Engineer: The target is a DUF11 domain-containing protein from Flavobacteriaceae, possibly just one domain of it.

Its sequence is: MTKSVNNPTPLVGSQVTFSVVVTNNGPQDNTGVQVTDLLPSGYTYNSFTVSTGTYNSTTGLWTVGNLINGKSETLQLTGTVNTTGDYLNIAEVTAAGLPDPDSTPNNGVTTEDDYATATIIPTNQASDLSLTK

The starting minibinder is: DEKLRRRKKAIRMADAELSNFESPGVKFTKKFRKEFYKAMEIFVYAHELGSNKERKKATKDLQRKLEEYVNQ

Structure prediction before any mutation:
């Protein structure tokens, strides 16, 4: 899993977009894939896009669904930068299954969770700030 | 062992974070990278095994470390 942000030093009050890419490196297909990414208190949620599945902005739950071997899927989260709060955003695979879960007690998630972070350093001012309002 | 695995993960995550900030005019010293790696290792430990209080503290410490460098 990888996570990035389009502007790591944004002005307070501007929007930033996080991109989360989950990849199945195999060797098996996964079913019931869930990724959790809830924007922390440093952001006000605005919008999402997903390449597949659905996203719930209240819980941060991206229901990916099926993720075949070698496939990648992408979540984008856009939020407004608040004046204060926690700015480190975490994405984590919180569920994954195999096509035949009855044959294993493991739902496809290892004992270590697959997770990634991205953060920003908000800025309060630019030299020509009056021109950007 | 698990300690070595967490350290390797912390280095990968720290390099990914720092690469978002590296651009023309933004450079991280070897000293700062080592300090940031230690802070990220504490975060990885806190995220995987820590309490909510430890996770929040480790998150704030990572953020503060970056702020110190970017705002110099």
């Amino acid at each position: 899993m990888t996570k990035s942000v389009n502007n790591p030093t944004p002005l307070v009050g501007s929007q930033v977009t996080f991109s989360v890419v989950v990849t199945n490196n195999g060797p098996q297909d996964n079913t019931g894939v869930q990724v959790t990414d809830l924007l922390p208190s440093g952001y006000t949620y605005n919008s999402f896009t997903v390449s597949t599945g659905t996203y719930n902005s209240t819980t941060g739950l991206w229901t990916v669904g099926n993720l075949i071997n070698g496939k990648s899927e992408t979540l984008q989260l856009t939020g407004t930068v608040n004046t204060t709060g926690d700015y480190l955003n975490i994405a984590e695979v919180t569920a994954a299954g195999l096509p035949d879960p009855d044959s294993t007690p493991n739902n496809g998630v290892t004992t270590e969770d697959d997770y990634a972070t991205a953060t920003i350093i908000p800025t309060n001012q630019a030299s020509d700030l009056s021109l950007t309002k | 062992d698990e300690k070595l695995r967490r350290r390797k993960k912390a280095i990968r995550m720290a390099d990914a974070e720092l690469s978002n900030f590296e651009s023309p005019g933004v450079k991280f010293t070897k000293k700062f990278r080592k300090e940031f790696y230690k802070a990220m290792e504490i975060f990885v430990y806190a995220h995987e095994l820590g309490s909510n209080k430890e996770r929040k503290k480790a998150t704030k410490d990572l953020q503060r470390k970056l702020e110190e460098y970017v705002n110099q």

Where does the binder sit?

Analyst: Its three helices lie against target strands and neighboring loops, covering Leu88, Ile90 and the stretch from Tyr115 to Ile121. The structures and all effects on binding are computed, not measured, and reflect how a structure prediction model judges the interface.

Engineer: What happens on mutating binder Glu17 to Met, in the first helix?

Analyst: Predicted binding is much weaker. Glu17 hydrogen-bonds to target Thr117 and the backbone of Ala118 and Thr119. Methionine cannot replace those bonds, and the binder adopts a different pose, with Met17 against target Pro8 and Thr119 through Ile121.

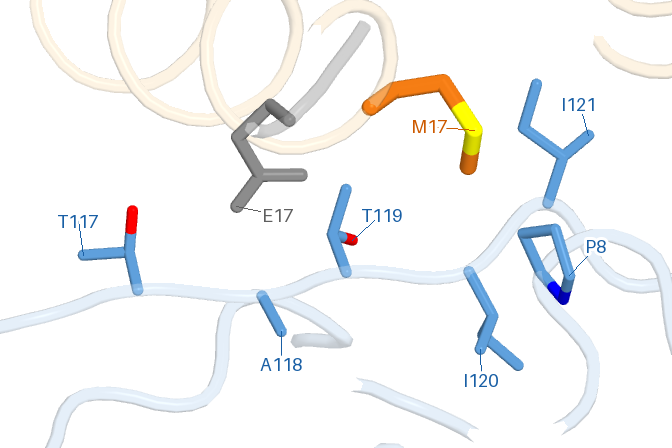
Glu17 to Met, with the old side chain gray, the new one orange, and target residues, including Pro8 and Thr119, blue. These views use one predicted model apiece and draw its polar contacts as dashes; a bond that most other predictions lack is treated as absent in the text.

Engineer: And Glu17 to Gly?

Analyst: That is predicted to be strongly deleterious. Glycine removes the hydrogen-bonding side chain and tends to loosen helices. The mutant has no reliable bound pose.

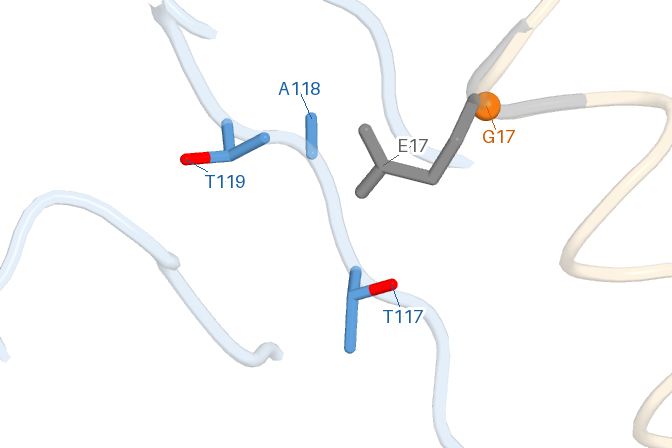
Glu17 to Gly, overlaid on the earlier pose beside target Thr117, Ala118 and Thr119.

Engineer: What about Glu17 to Arg?

Analyst: Predicted affinity decreases sharply, again without a dependable pose. Arginine is longer and cannot accept hydrogen bonds as glutamate does. Those bonds seem to position the starting binder, which remains the working design.

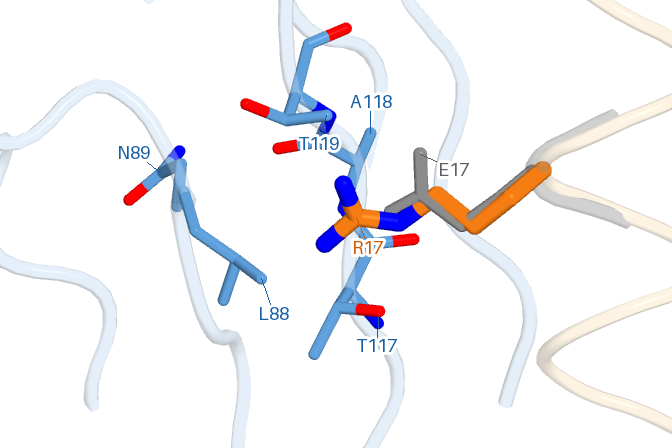
Glu17 to Arg, overlaid on the earlier pose near target Leu88, Thr117 and Thr119.

Engineer: How does Thr59 to Lys fare, in the third helix?

Analyst: It is predicted to be beneficial. Threonine touches only target Leu88. Lysine keeps that contact, reaches Ile90 and forms a salt bridge with Asp86, so its hydrocarbon stem and charged tip appear to suit a greasy patch with an acidic edge. Although binder Glu17 loses its bond to target Ala118, this mutant becomes the working design.

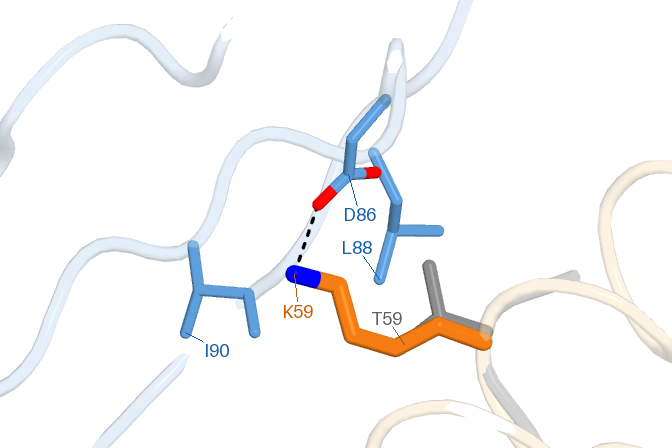
Thr59 to Lys, with target Asp86, Leu88 and Ile90.

Engineer: On that background, what does Glu17 to Met do?

Analyst: Predicted affinity increases, and Met17 is kept. Here glutamate has a hydrogen bond only to the backbone of target Thr119, and methionine trades it for packing along Thr117, Ala118 and Thr119. Lys59 is the sole difference from the earlier methionine mutant, so it plausibly anchors the pose and makes glutamate dispensable.

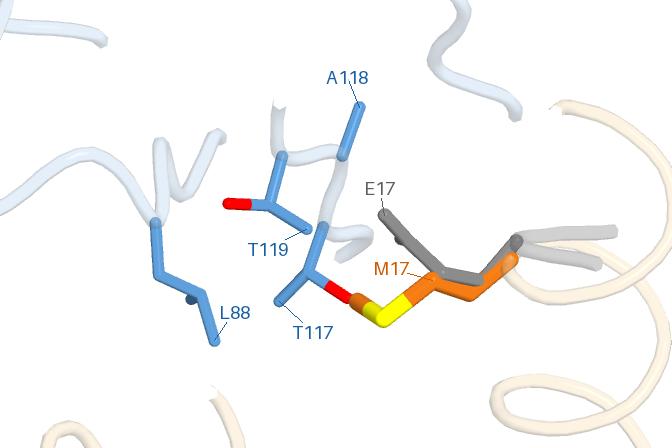
Glu17 to Met, with target Leu88, Thr117, Ala118 and Thr119.

Engineer: What about Phe21 to Trp, a turn further along?

Analyst: The predicted effect is negative. Both rings contact target Pro8, Thr9 and Thr119 through Ile121, so the contacts do not explain it. The larger indole may simply fit less comfortably between these loops.

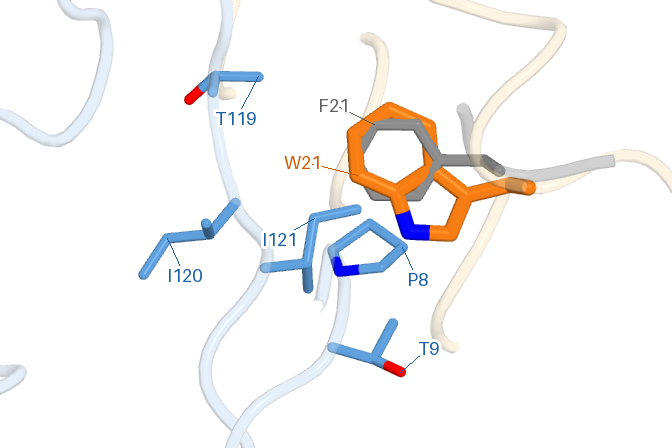
Phe21 to Trp, among target Pro8, Thr9 and Thr119 through Ile121.

Engineer: And Lys31 to Glu, in the second helix?

Analyst: It is predicted to be neutral. Neither residue makes lasting contact with the target, which probably explains why reversing the charge matters so little. Lys31 stays.

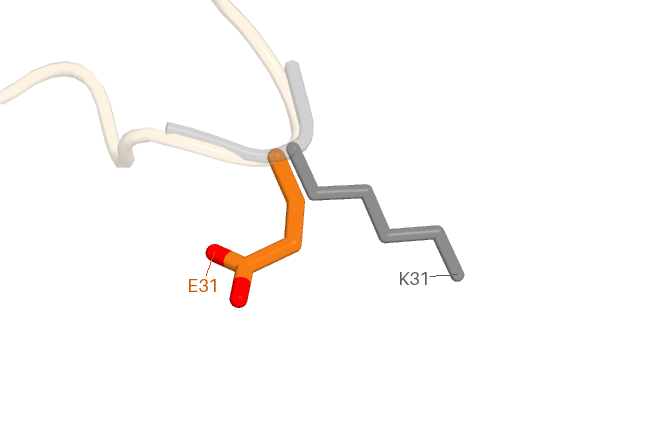
Lys31 to Glu, with no target residue close enough to draw.

Engineer: What does Asn71 to Val do, at the end of the third helix?

Analyst: Predicted binding is weaker. The backbone of Asn71 hydrogen-bonds to target Lys133, whereas valine only grazes target Ser130 and Thr132. A side chain branched near the backbone may shift the helix end enough to lose that bond.

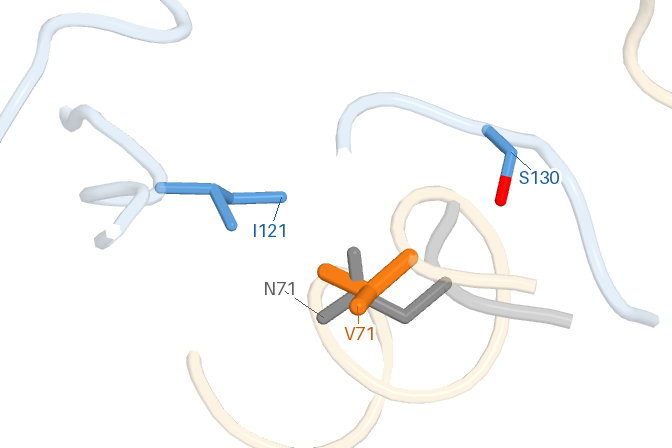
Asn71 to Val, near target Ile121 and Ser130.

Engineer: How about Gln63 to His, in the same helix?

Analyst: It is predicted to destabilize the complex greatly. Yet histidine retains glutamine's hydrogen bonds to target Thr119 and the Ile120 backbone, and adds packing against Tyr87 and Ile121. The contacts leave this loss unexplained.

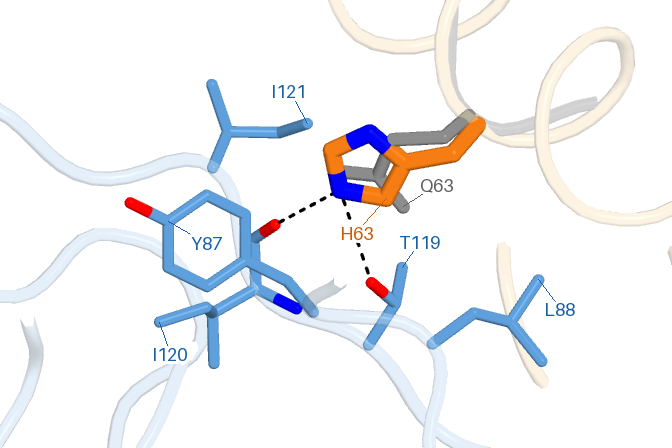
Gln63 to His, with target Tyr87 and Thr119 through Ile121.

Engineer: And its neighbor, Leu62 to Met?

Analyst: Predicted affinity decreases steeply. Leucine rests against target Leu88, while the mutant cannot be placed with confidence. Methionine is hydrophobic too, so leucine's compact, branched shape may be what counts.

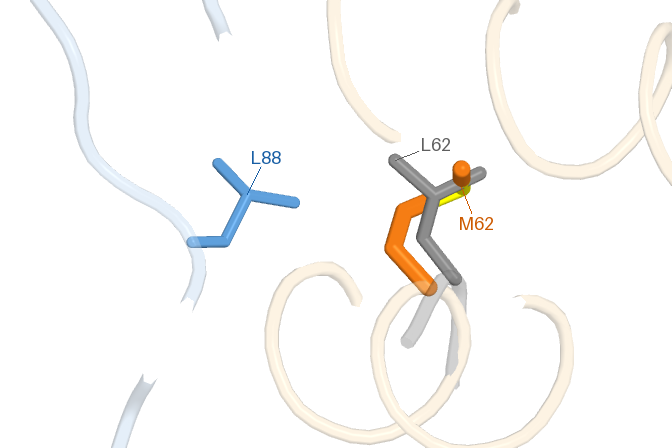
Leu62 to Met, overlaid on the earlier pose beside target Leu88.

Engineer: What about Leu62 to Glu?

Analyst: The predicted effect is strongly negative. Glutamate hardly reaches target Leu88, a poor partner for a charge. Binder Lys59 and Gln63 also lose packing against target Ile90 and Thr119, respectively, and binder Lys9 loses its bond to target Glu112. Leu62 thus seems to help seat the wider interface.

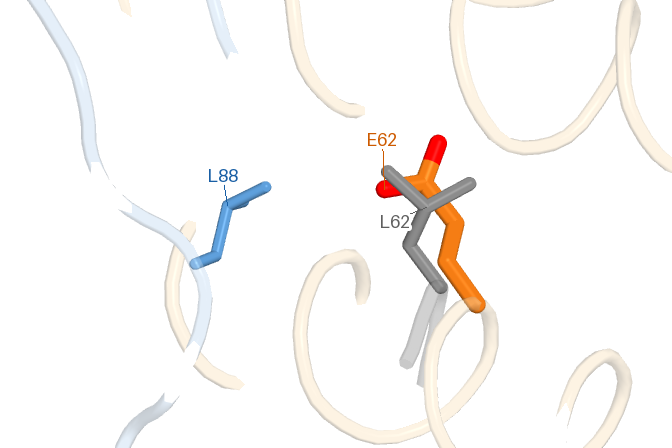
Leu62 to Glu, beside target Leu88.

Engineer: What happens with Gln72 to Arg, at the binder's tail?

Analyst: Predicted binding is essentially unchanged. The backbone hydrogen bond to target Lys133 disappears and arginine finds no regular partner, suggesting that this terminal contact contributes little. The working design keeps Gln72.

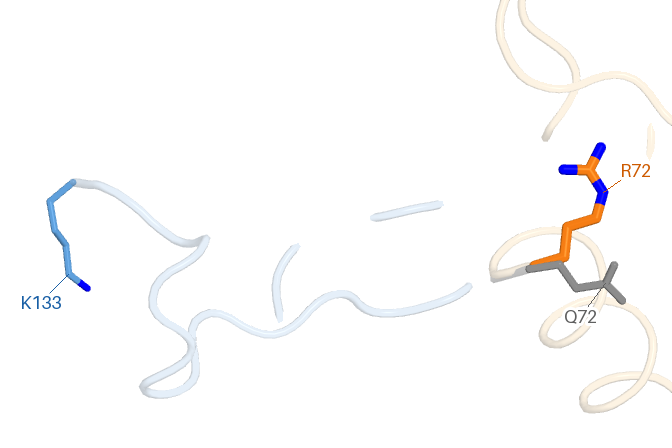
Gln72 to Arg, near target Lys133.

Engineer: And Lys9 to Tyr, in the first helix?

Analyst: This mutation is predicted to be highly deleterious. Lysine lies against target Tyr115 and hydrogen-bonds to the backbone of Glu112 and Tyr115. No convincing pose emerges with tyrosine, whose rigid ring probably cannot mimic a flexible chain ending in an amine.

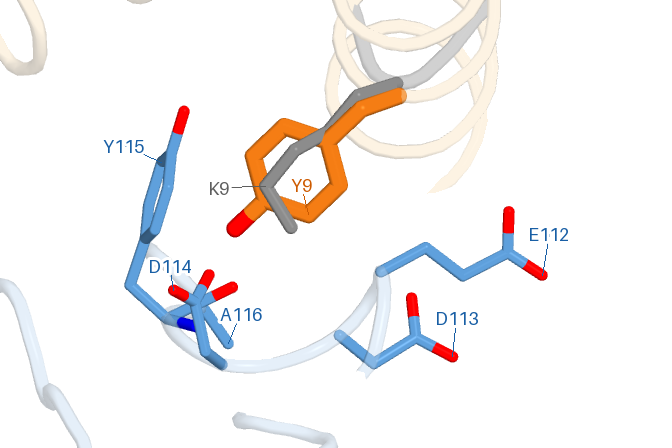
Lys9 to Tyr, overlaid on the earlier pose beside target Glu112 through Ala116.

Engineer: How does His47 to Arg fare, in the second helix?

Analyst: The predicted effect is neutral. Both residues pack against target Ile90 and Tyr115, and the hydrogen bond to Glu92 becomes a salt bridge. They appear to do the same job, and His47 stays.

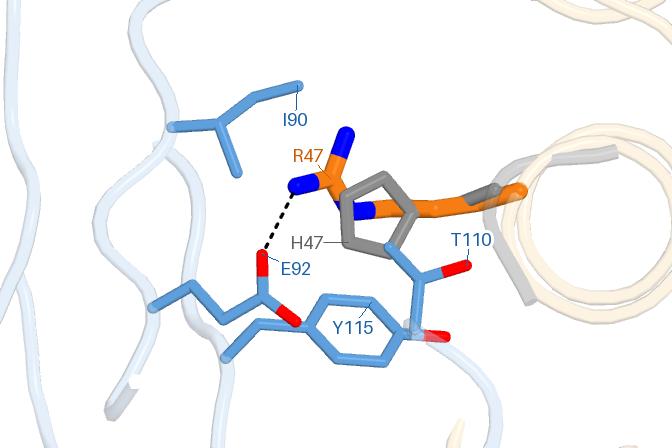
His47 to Arg, with target Ile90, Glu92 and Tyr115.

Engineer: What about Leu66 to Glu, in the third helix?

Analyst: Predicted binding is far weaker. Leucine covers target Ile121, and the mutant lacks a trustworthy pose. Burying a carboxylate against that hydrophobic side chain is likely costly.

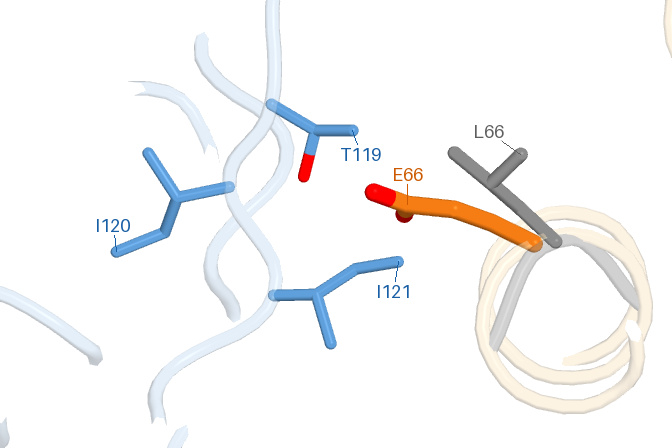
Leu66 to Glu, overlaid on the earlier pose beside target Thr119 through Ile121.

Engineer: And Glu67 to Phe, next to it?

Analyst: It is predicted to destabilize the complex. Glutamate touches target Ile121, and phenylalanine adds Tyr87, Ile120 and Pro122. However, binder Gln63 switches to target Tyr87, giving up its hydrogen bonds to Thr119 and Ile120. That rearrangement may cost more than the extra packing returns.

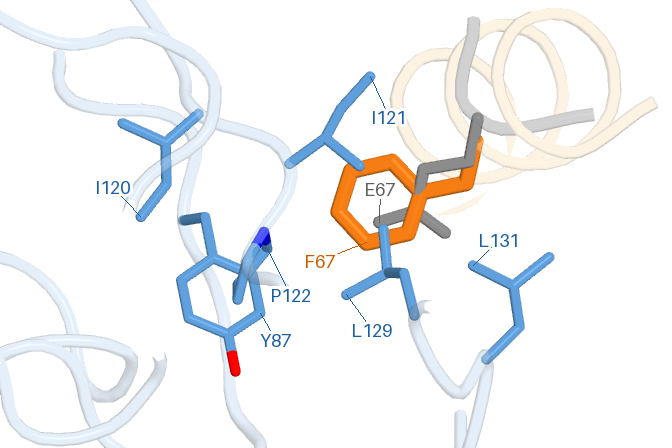
Glu67 to Phe, with target Tyr87, Ile120, Ile121 and Pro122.

Engineer: What does Pro24 to Ala do, late in the first helix?

Analyst: Predicted binding is stronger, and Ala24 joins the working design. Proline has no consistent target contact, whereas alanine nestles against target Pro8. Removing proline may let the helix end settle closer. The gain comes despite binder Arg12 losing its salt bridge with target Asp113.

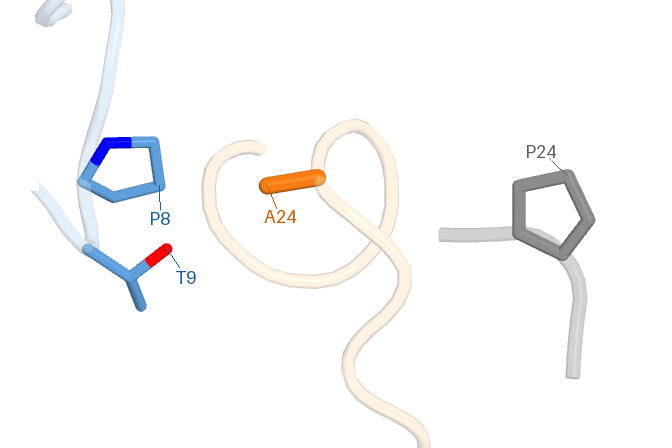
Pro24 to Ala, with the old binder overlaid on the new pose near target Pro8 and Thr9.

Engineer: And Val26 to Leu, in the following loop?

Analyst: Predicted affinity stays about the same. Valine makes no persistent contact, and leucine merely brushes target Thr9, apparently too lightly to matter. Val26 stays.

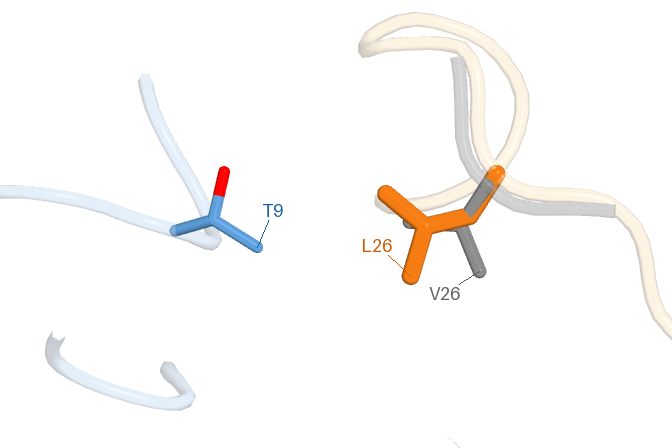
Val26 to Leu, near target Thr9.

Engineer: Which design is best overall?

Analyst: The one combining Thr59 to Lys, Glu17 to Met and Pro24 to Ala. Its predicted binding is much stronger than the starting binder's, and its interface is modelled with confidence.

Its sequence is: DEKLRRRKKAIRMADAMLSNFESAGVKFTKKFRKEFYKAMEIFVYAHELGSNKERKKAKKDLQRKLEEYVNQ

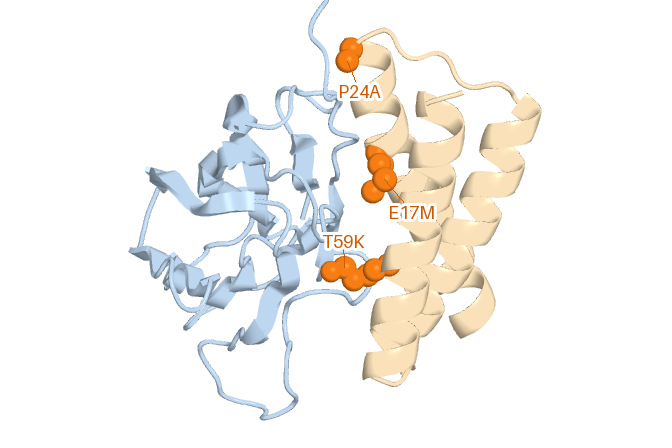
The final complex, with the target pale blue, the binder pale orange, and side chains that differ from the start as orange spheres.

Engineer: What does this target want from a binder?

Analyst: The predictions favor a closely fitted hydrophobic center: leucines at binder positions 62 and 66 against target Leu88 and Ile121, phenylalanine at 21 between the loops, and alanine at 24 against target Pro8. Lysine at 59 suits the patch beside target Asp86, and methionine at 17 is favored only once that lysine is present.

Around that center, they favor binder Lys9 and Gln63 hydrogen-bonding to the target backbone, and either histidine or arginine at 47 facing target Glu92. Binder Met13, Phe43 and Glu48 also line the interface, but their preferences are untested.

The predictions argue against acids at 62 or 66, methionine at 62, valine at 71, a larger ring at 21, and new rings at 9, 63 or 67, even where these add contacts.